The target was a DUF4286 domain-containing protein from Cytophagales.

Target sequence: MVVYNITVNISYQAEKDWLHYMKSVYIPEILASELPLECKLLRLLTEIENEGSTYTTQFKFRTMEDFLAYQTDFQPALQERHHELFNGQYVSFRTLLEEA

Starting minibinder sequence: MRIFRHGDVTVIVDKYGEIDVYVRPRSSTITYKFRLVVRKGYVILFVEEYDDGRLIKIIIVTIPR

Here is the predicted structure of the unmutated complex.
Amino acid sequence: MVVYNITVNISYQAEKDWLHYMKSVYIPEILASELPLECKLLRLLTEIENEGSTYTTQFKFRTMEDFLAYQTDFQPALQERHHELFNGQYVSFRTLLEEA
Amino acid sequence: MRIFRHGDVTVIVDKYGEIDVYVRPRSSTITYKFRLVVRKGYVILFVEEYDDGRLIKIIIVTIPR
């Protein structure tokens, strides 16, 4: 089982629009690929002072092959679209994990 | 694209300034804590490595934005 986390700090100004976009467009499009088994959008509750709110979007893939297919076939366009809409409003880091 | 390598951790910053973090833990007792500090003009990523709950290493990556 492969877990892919996309962690985003989104500016307070853009947060409402970003959450709507993630829930209505970004996540549904990834799920429509039928490559991930599930997706969770989670808010980070830590008290670390930042310039916005931090969320992680967690995808589970059955295999590394399914993740690599997603990364090759879907991620570039999704990343470009997200950047076009929210450039200047977000910082993103991604981690790839294996279930222990 | 910029690449930072520190032991079992690789950090890649792409053309959009988005960060990929890859970790390859040496054993099942190693865990990582990631902390992101966002400031005007830069981002700091802290990668804290724990062995059996004990902090053993901190990797600091500063990324201009």
């Amino acid at each position: 089982m492969v877990v892919y986390n996309i962690t985003v700090n989104i500016s307070y100004q853009a947060e409402k629009d970003w959450l709507h976009y993630m829930k209505s467009v970004y996540i549904p499009e990834i799920l429509a690929s039928e490559l991930p088994l599930e997706c969770k959008l989670l808010r980070l509750l830590t008290e670390i002072e930042n310039e916005g709110s931090t969320y992680t979007t967690q995808f589970k893939f059955r295999t590394m092959e399914d993740f690599l297919a997603y990364q090759t076939d879907f991620q570039p366009a999704l990343q470009e679209r997200h950047h076009e809409l929210f450039n200047g409003q977000y910082v993103s880091f991604r981690t790839l994990l294996e279930e222990a | 694209m910029r690449i930072f390598r520190h032991g079992d951790v690789t950090v890649i910053v792409d053309k959009y300034g988005e960060i990929d973090v890859y970790v390859r833990p040496r054993s099942s007792t190693i865990t990582y804590k990631f902390r992101l500090v966002v400031r005007k003009g830069y981002v700091i990523l802290f990668v804290e490595e724990y062995d059996d709950g004990r902090l053993i290493k901190i990797i600091i990556v500063t990324i201009p934005r």

Every structure and outcome below came from a computer prediction and its scoring of the interface, with no experimental confirmation.

## Step 1: p.Val38Glu

Val38, on the binder's fourth strand, rested against target Asn9, Asn50 and Val91 and formed a backbone hydrogen bond to Asn50. With glutamate there, predicted affinity decreased sharply, so the starting sequence remained the working design. The variant could not be placed reliably on the target, probably because a charge was poorly suited to the partly nonpolar spot beside Val91.

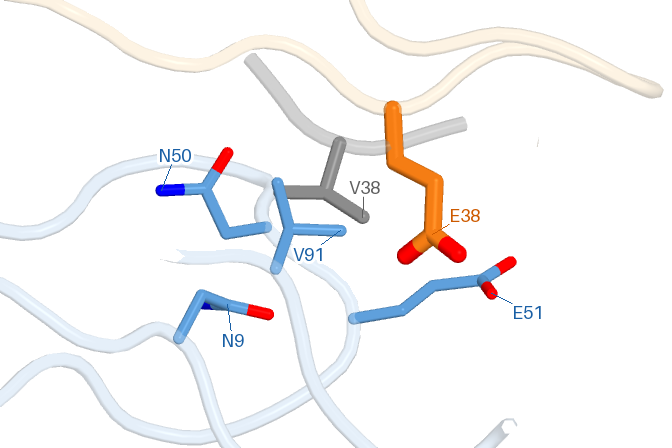
The p.Val38Glu substitution, with the old side chain in gray, the new one in orange, and target Asn9, Asn50, Glu51 and Val91 in blue. Dashes in these pictures mark polar contacts in a single prediction; the text counts only contacts that most of the models share.

## Step 2: p.Tyr16Met

Binder Tyr16 reached from a loop to Gln79 and His83 on a target helix. Methionine made a far poorer predicted binder and was dropped. No dependable binding arrangement emerged, suggesting that a flexible chain could not replace the broad ring.

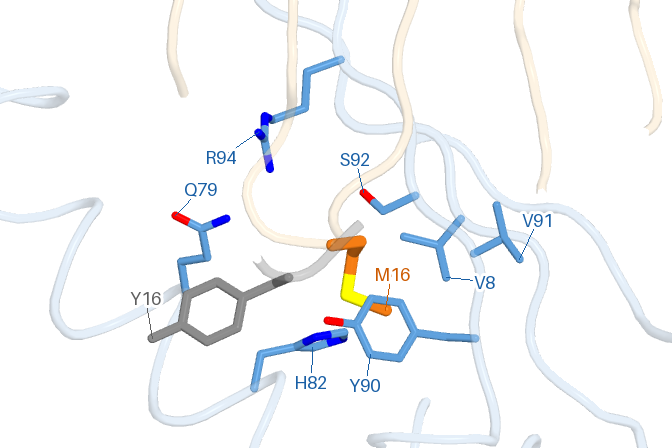
The p.Tyr16Met variant laid onto the earlier design's pose, near target Gln79, His82, Tyr90 and Arg94.

## Step 3: p.Ile19Gln

On the binder's third strand, Ile19 paired its backbone with target Ser92 and Arg94 and leaned on Phe93. Glutamine was predicted to be harmless, but offered no gain and was not kept. It preserved all these contacts, with small shifts nearby, plausibly because backbone pairing depends little on side-chain polarity.

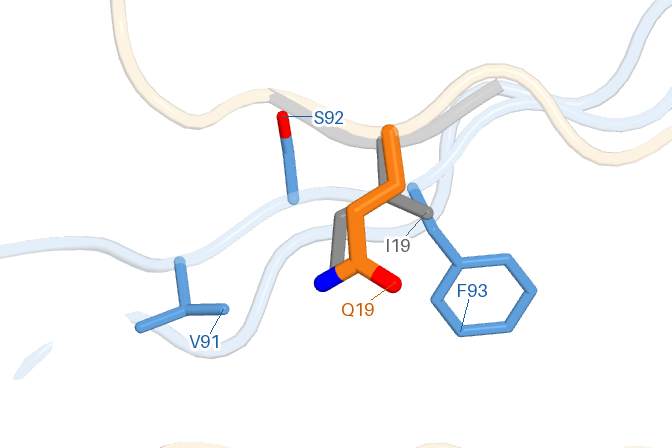
The p.Ile19Gln substitution beside target Val91, Ser92 and Phe93.

## Step 4: p.Leu36Val

Leu36, on the binder's fourth strand, covered target Val91 and Phe93, while its backbone hydrogen-bonded to Asn50. Valine was inferior by the score, and leucine stayed. The modelled complex became uncertain, perhaps because the shorter side chain could not span both hydrophobic partners.

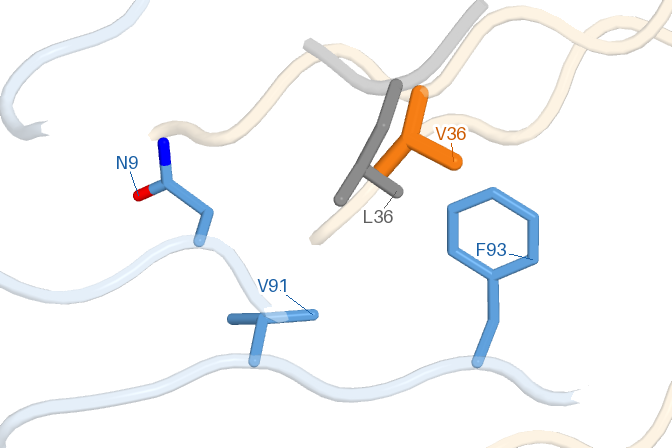
The p.Leu36Val substitution with target Asn9, Val91 and Phe93.

## Step 5: p.Val37Tyr

The next binder residue, Val37, only grazed target Asn50. Tyrosine was expected to hurt badly and was discarded. The variant found no convincing position on the target, which the slight original contact did not explain. The bulky ring may have disturbed the binder's own packing.

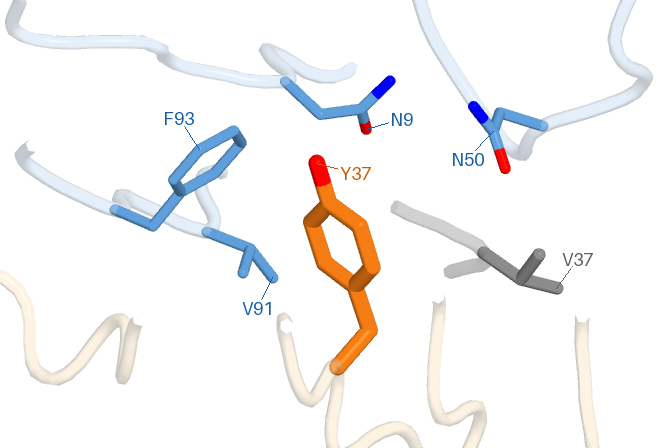
The p.Val37Tyr variant overlaid on the earlier design's pose, with target Asn9, Asn50, Val91 and Phe93.

## Step 6: p.Phe34Tyr

Binder Phe34, also on the fourth strand, lay against target Phe93 and Thr95. Predicted affinity increased with tyrosine, which entered the working design. Tyr34 touched the same residues, so the contacts left the gain unexplained. Its hydroxyl may have suited a partly exposed site while the ring maintained the packing.

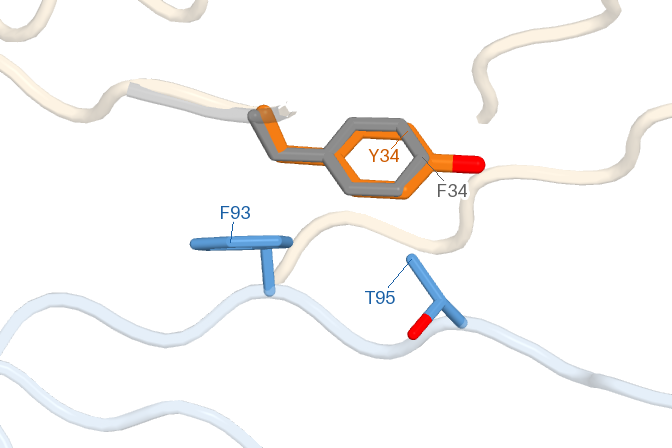
The p.Phe34Tyr substitution next to target Phe93 and Thr95.

## Step 7: p.Tyr16Gln

Glutamine replaced binder Tyr16, the loop residue lying on target Gln79 and His83. The substitution was predicted to be very harmful and was rejected. The binder's placement was too uncertain to assign contacts. Glutamine can form hydrogen bonds, but probably offered the helix too little flat surface.

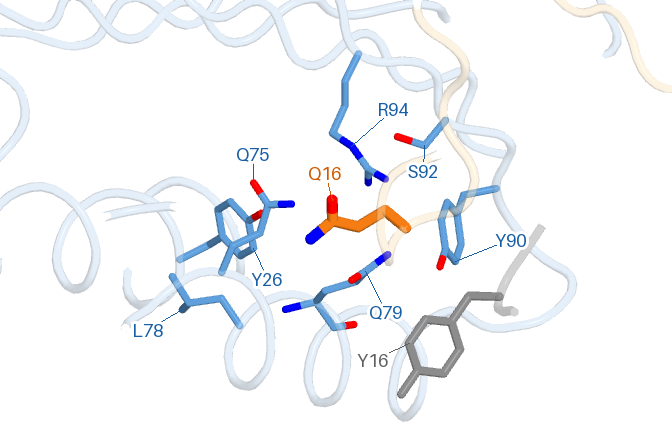
The p.Tyr16Gln variant laid onto the earlier design's pose, near target Gln75, Leu78, Gln79 and Tyr90.

## Step 8: p.Ile19Met

Binder Ile19, which touched target Phe93 and shared backbone hydrogen bonds with Ser92 and Arg94, became methionine. This was a better predicted binder, so Met19 joined Tyr34 in the working design.

Methionine retained those contacts. Elsewhere, binder Val21 gained contact with target Phe93, and binder Arg39 lost its packing and salt bridge with target Glu49. The Val21 contact had also appeared with Gln19, without benefit, so a likelier explanation was that methionine combined flexibility with a nonpolar surface suited to Phe93.

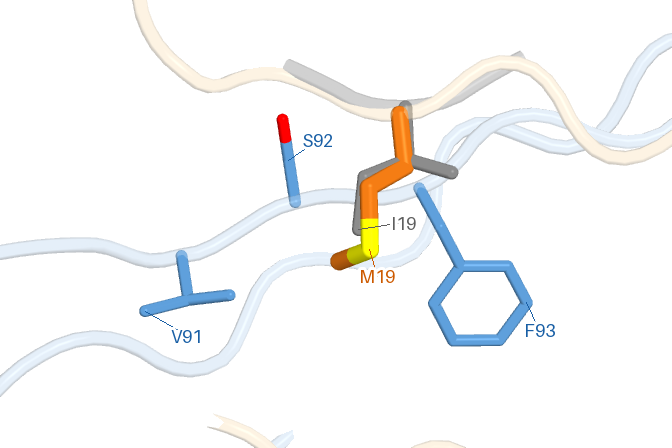
The p.Ile19Met substitution with target Val91, Ser92 and Phe93.

## Step 9: p.Tyr16Gln alongside Met19

In the updated working design, Tyr16 contacted target Glu80 as well as Gln79 and His83. Glutamine in this background was far inferior by the score, and tyrosine stayed. Again no trustworthy complex emerged, suggesting that Met19 could not compensate for the missing ring.

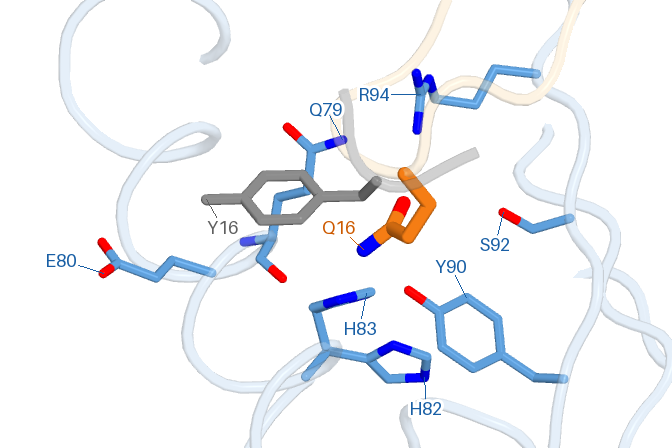
The p.Tyr16Gln variant superimposed on the earlier design's pose, near target Gln79, Glu80, His82 and His83.

## Step 10: p.Glu18His

Glu18, on the binder's third strand, touched and hydrogen-bonded to target Gln79 and Tyr90, and formed a salt bridge with Arg94. Histidine decreased predicted affinity and was not adopted.

His18 lay against all three residues and hydrogen-bonded to target Tyr90 and Ser92, but lost the salt bridge and the bond to Gln79. Binder Val38 gained a backbone bond with target Glu51, and binder Arg39 a salt bridge with target Glu49. However, both Leu36 and Val38 lost contact with target Val91, so accommodating the ring may have cost hydrophobic packing elsewhere.

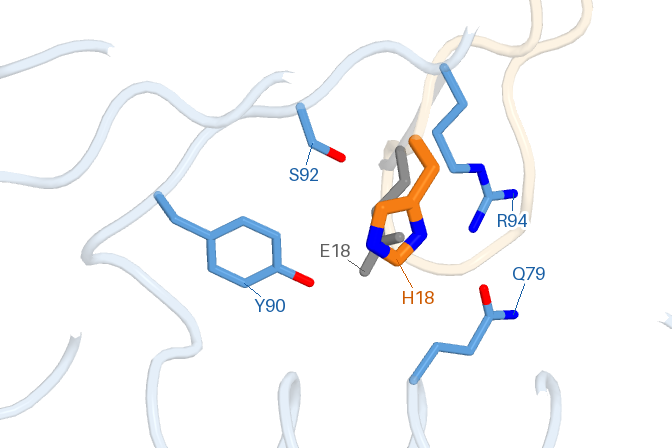
The p.Glu18His substitution among target Gln79, Tyr90, Ser92 and Arg94.

## Step 11: p.Glu18Ser

Serine was next to replace binder Glu18, the partner of target Gln79, Tyr90 and Arg94. Predicted affinity hardly moved, and the working design kept glutamate. Ser18 traded those partners for contact and a hydrogen bond with target Ser92, while binder Val38 gained the backbone bond to target Glu51. The salt bridge thus seemed dispensable, pointing to bulk as the likelier problem with histidine.

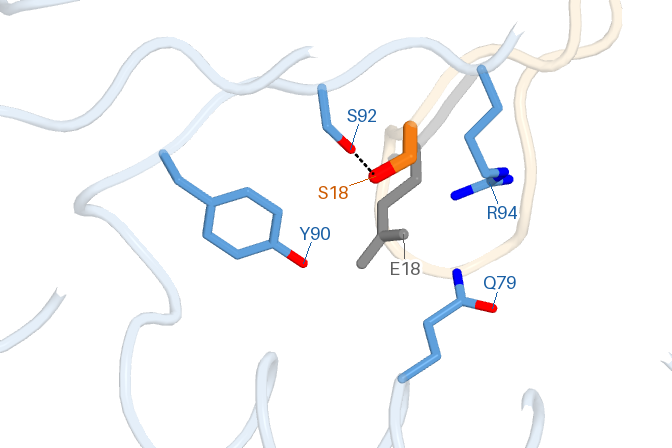
The p.Glu18Ser substitution among target Gln79, Tyr90, Ser92 and Arg94.

## Step 12: p.Tyr16Asn

Binder Tyr16, resting on target Gln79, Glu80 and His83, was changed to asparagine. The result was a much poorer predicted binder and was set aside. As with methionine and glutamine, no reliable arrangement was found, consistent with a need for a large aromatic side chain against this helix.

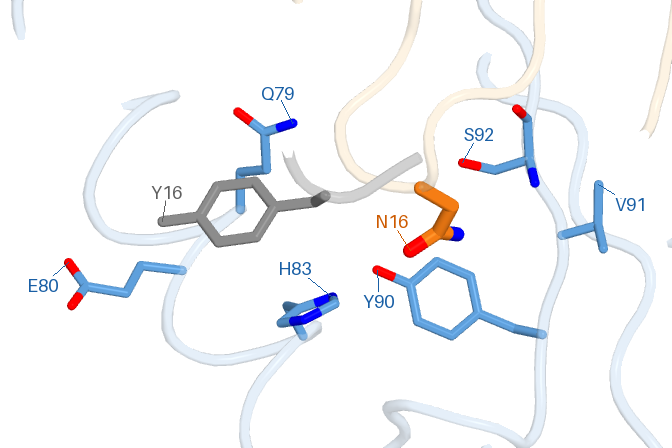
The p.Tyr16Asn variant laid onto the earlier design's pose, near target Gln79, Glu80, His83 and Tyr90.

## Step 13: p.Arg39Lys

Arg39, on the binder's fourth strand, now only brushed target Glu49, Asn50 and Glu51. Lysine was expected neither to help nor to hurt, and arginine remained. Lys39 skimmed Glu49 and Glu51, and binder Val38 picked up contact with target Asn50. Exchanging one positive side chain for another probably mattered little at so loose a contact.

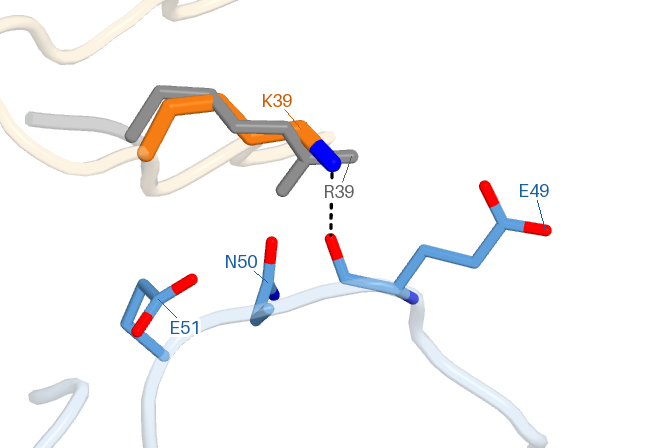
The p.Arg39Lys substitution beside target Glu49, Asn50 and Glu51.

## Step 14: p.Val43Ala

On the binder's fifth strand, Val43 sat against target Val91. Alanine was superior by the score and was carried forward with Met19 and Tyr34.

Ala43 still reached Val91. Binder Val38 added packing with target Asn50 and a backbone bond with Glu51, while binder Arg39 gained a hydrogen bond to Asn50. The smaller side chain may have let the neighboring strand settle against this target loop, although each Val38 contact had appeared before without a gain.

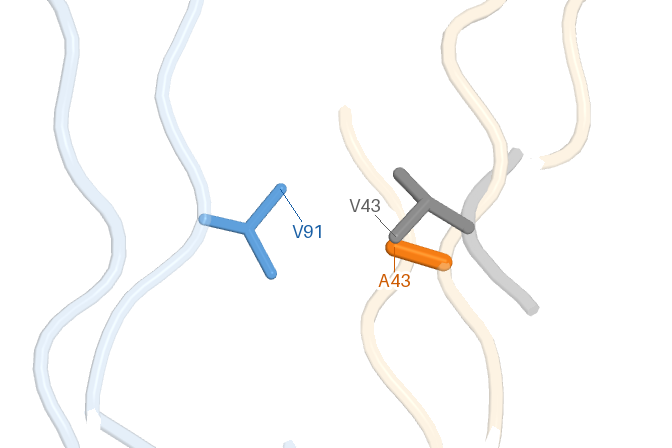
The p.Val43Ala substitution next to target Val91.

## Step 15: p.Ser28Pro

Ser28 lay in a binder loop and made no lasting contact with the target. Proline was predicted to be harmless but no improvement, and was left out. It also stayed clear of the interface, so any stiffening of the loop apparently had little effect.

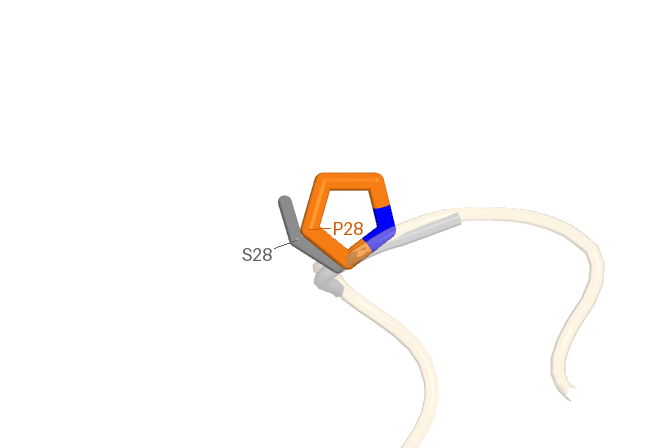
The p.Ser28Pro substitution, with no target residue close enough to draw.

## Step 16: p.Arg26Asp

Binder Arg26, another loop residue, had no consistent partner on the target. Aspartate left predicted affinity about the same and was not retained. It found no partner either, so the reversed charge was probably too remote to matter.

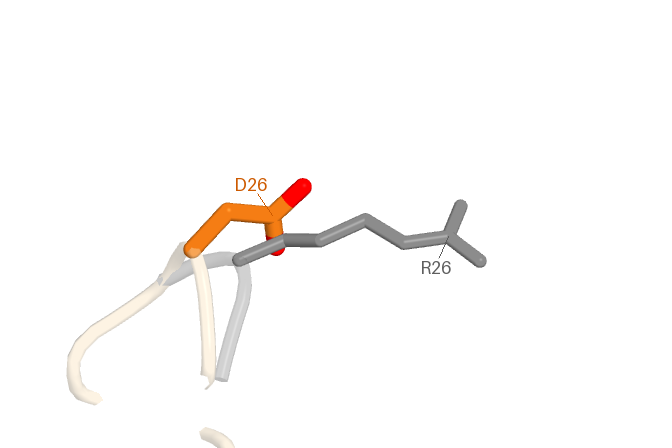
The p.Arg26Asp substitution, with no target residue near enough to show.

## What the predictions favored

The best design carried p.Ile19Met, p.Phe34Tyr and p.Val43Ala. It was a far better predicted binder than the starting sequence, with a confidently modelled interface.

Final sequence: MRIFRHGDVTVIVDKYGEMDVYVRPRSSTITYKYRLVVRKGYAILFVEEYDDGRLIKIIIVTIPR

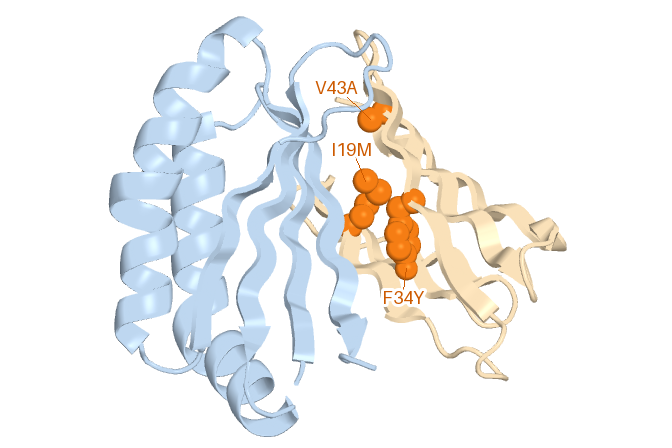
The whole final complex, with the target in pale blue, the binder in pale orange, and side chains that differ from the start as orange spheres.

The predictions favored a binder that paired its backbone, at positions 19 and 21, with target Ser92 and Arg94, then covered target Val91, Phe93 and Thr95 with largely hydrophobic side chains. The preferred binder residues were flexible methionine at 19, aromatic tyrosine at 34, leucine over shorter valine at 36, nonpolar valine at 38 and small alanine at 43. Binder residues 36, 38 and 39 also hydrogen-bonded to the target loop from Glu49 to Glu51.

Against the target helix, the predictions strongly favored tyrosine at binder position 16. Binder Asp14, Glu18 and Asp20 formed salt bridges with target Arg94, though a small serine served about as well at 18. The substitutions at 26, 28 and 39 made little difference. The changes to avoid, by these predictions, were removing the ring at 16, placing histidine at 18, shortening 36, adding a bulky ring at 37 and putting a negative charge at 38.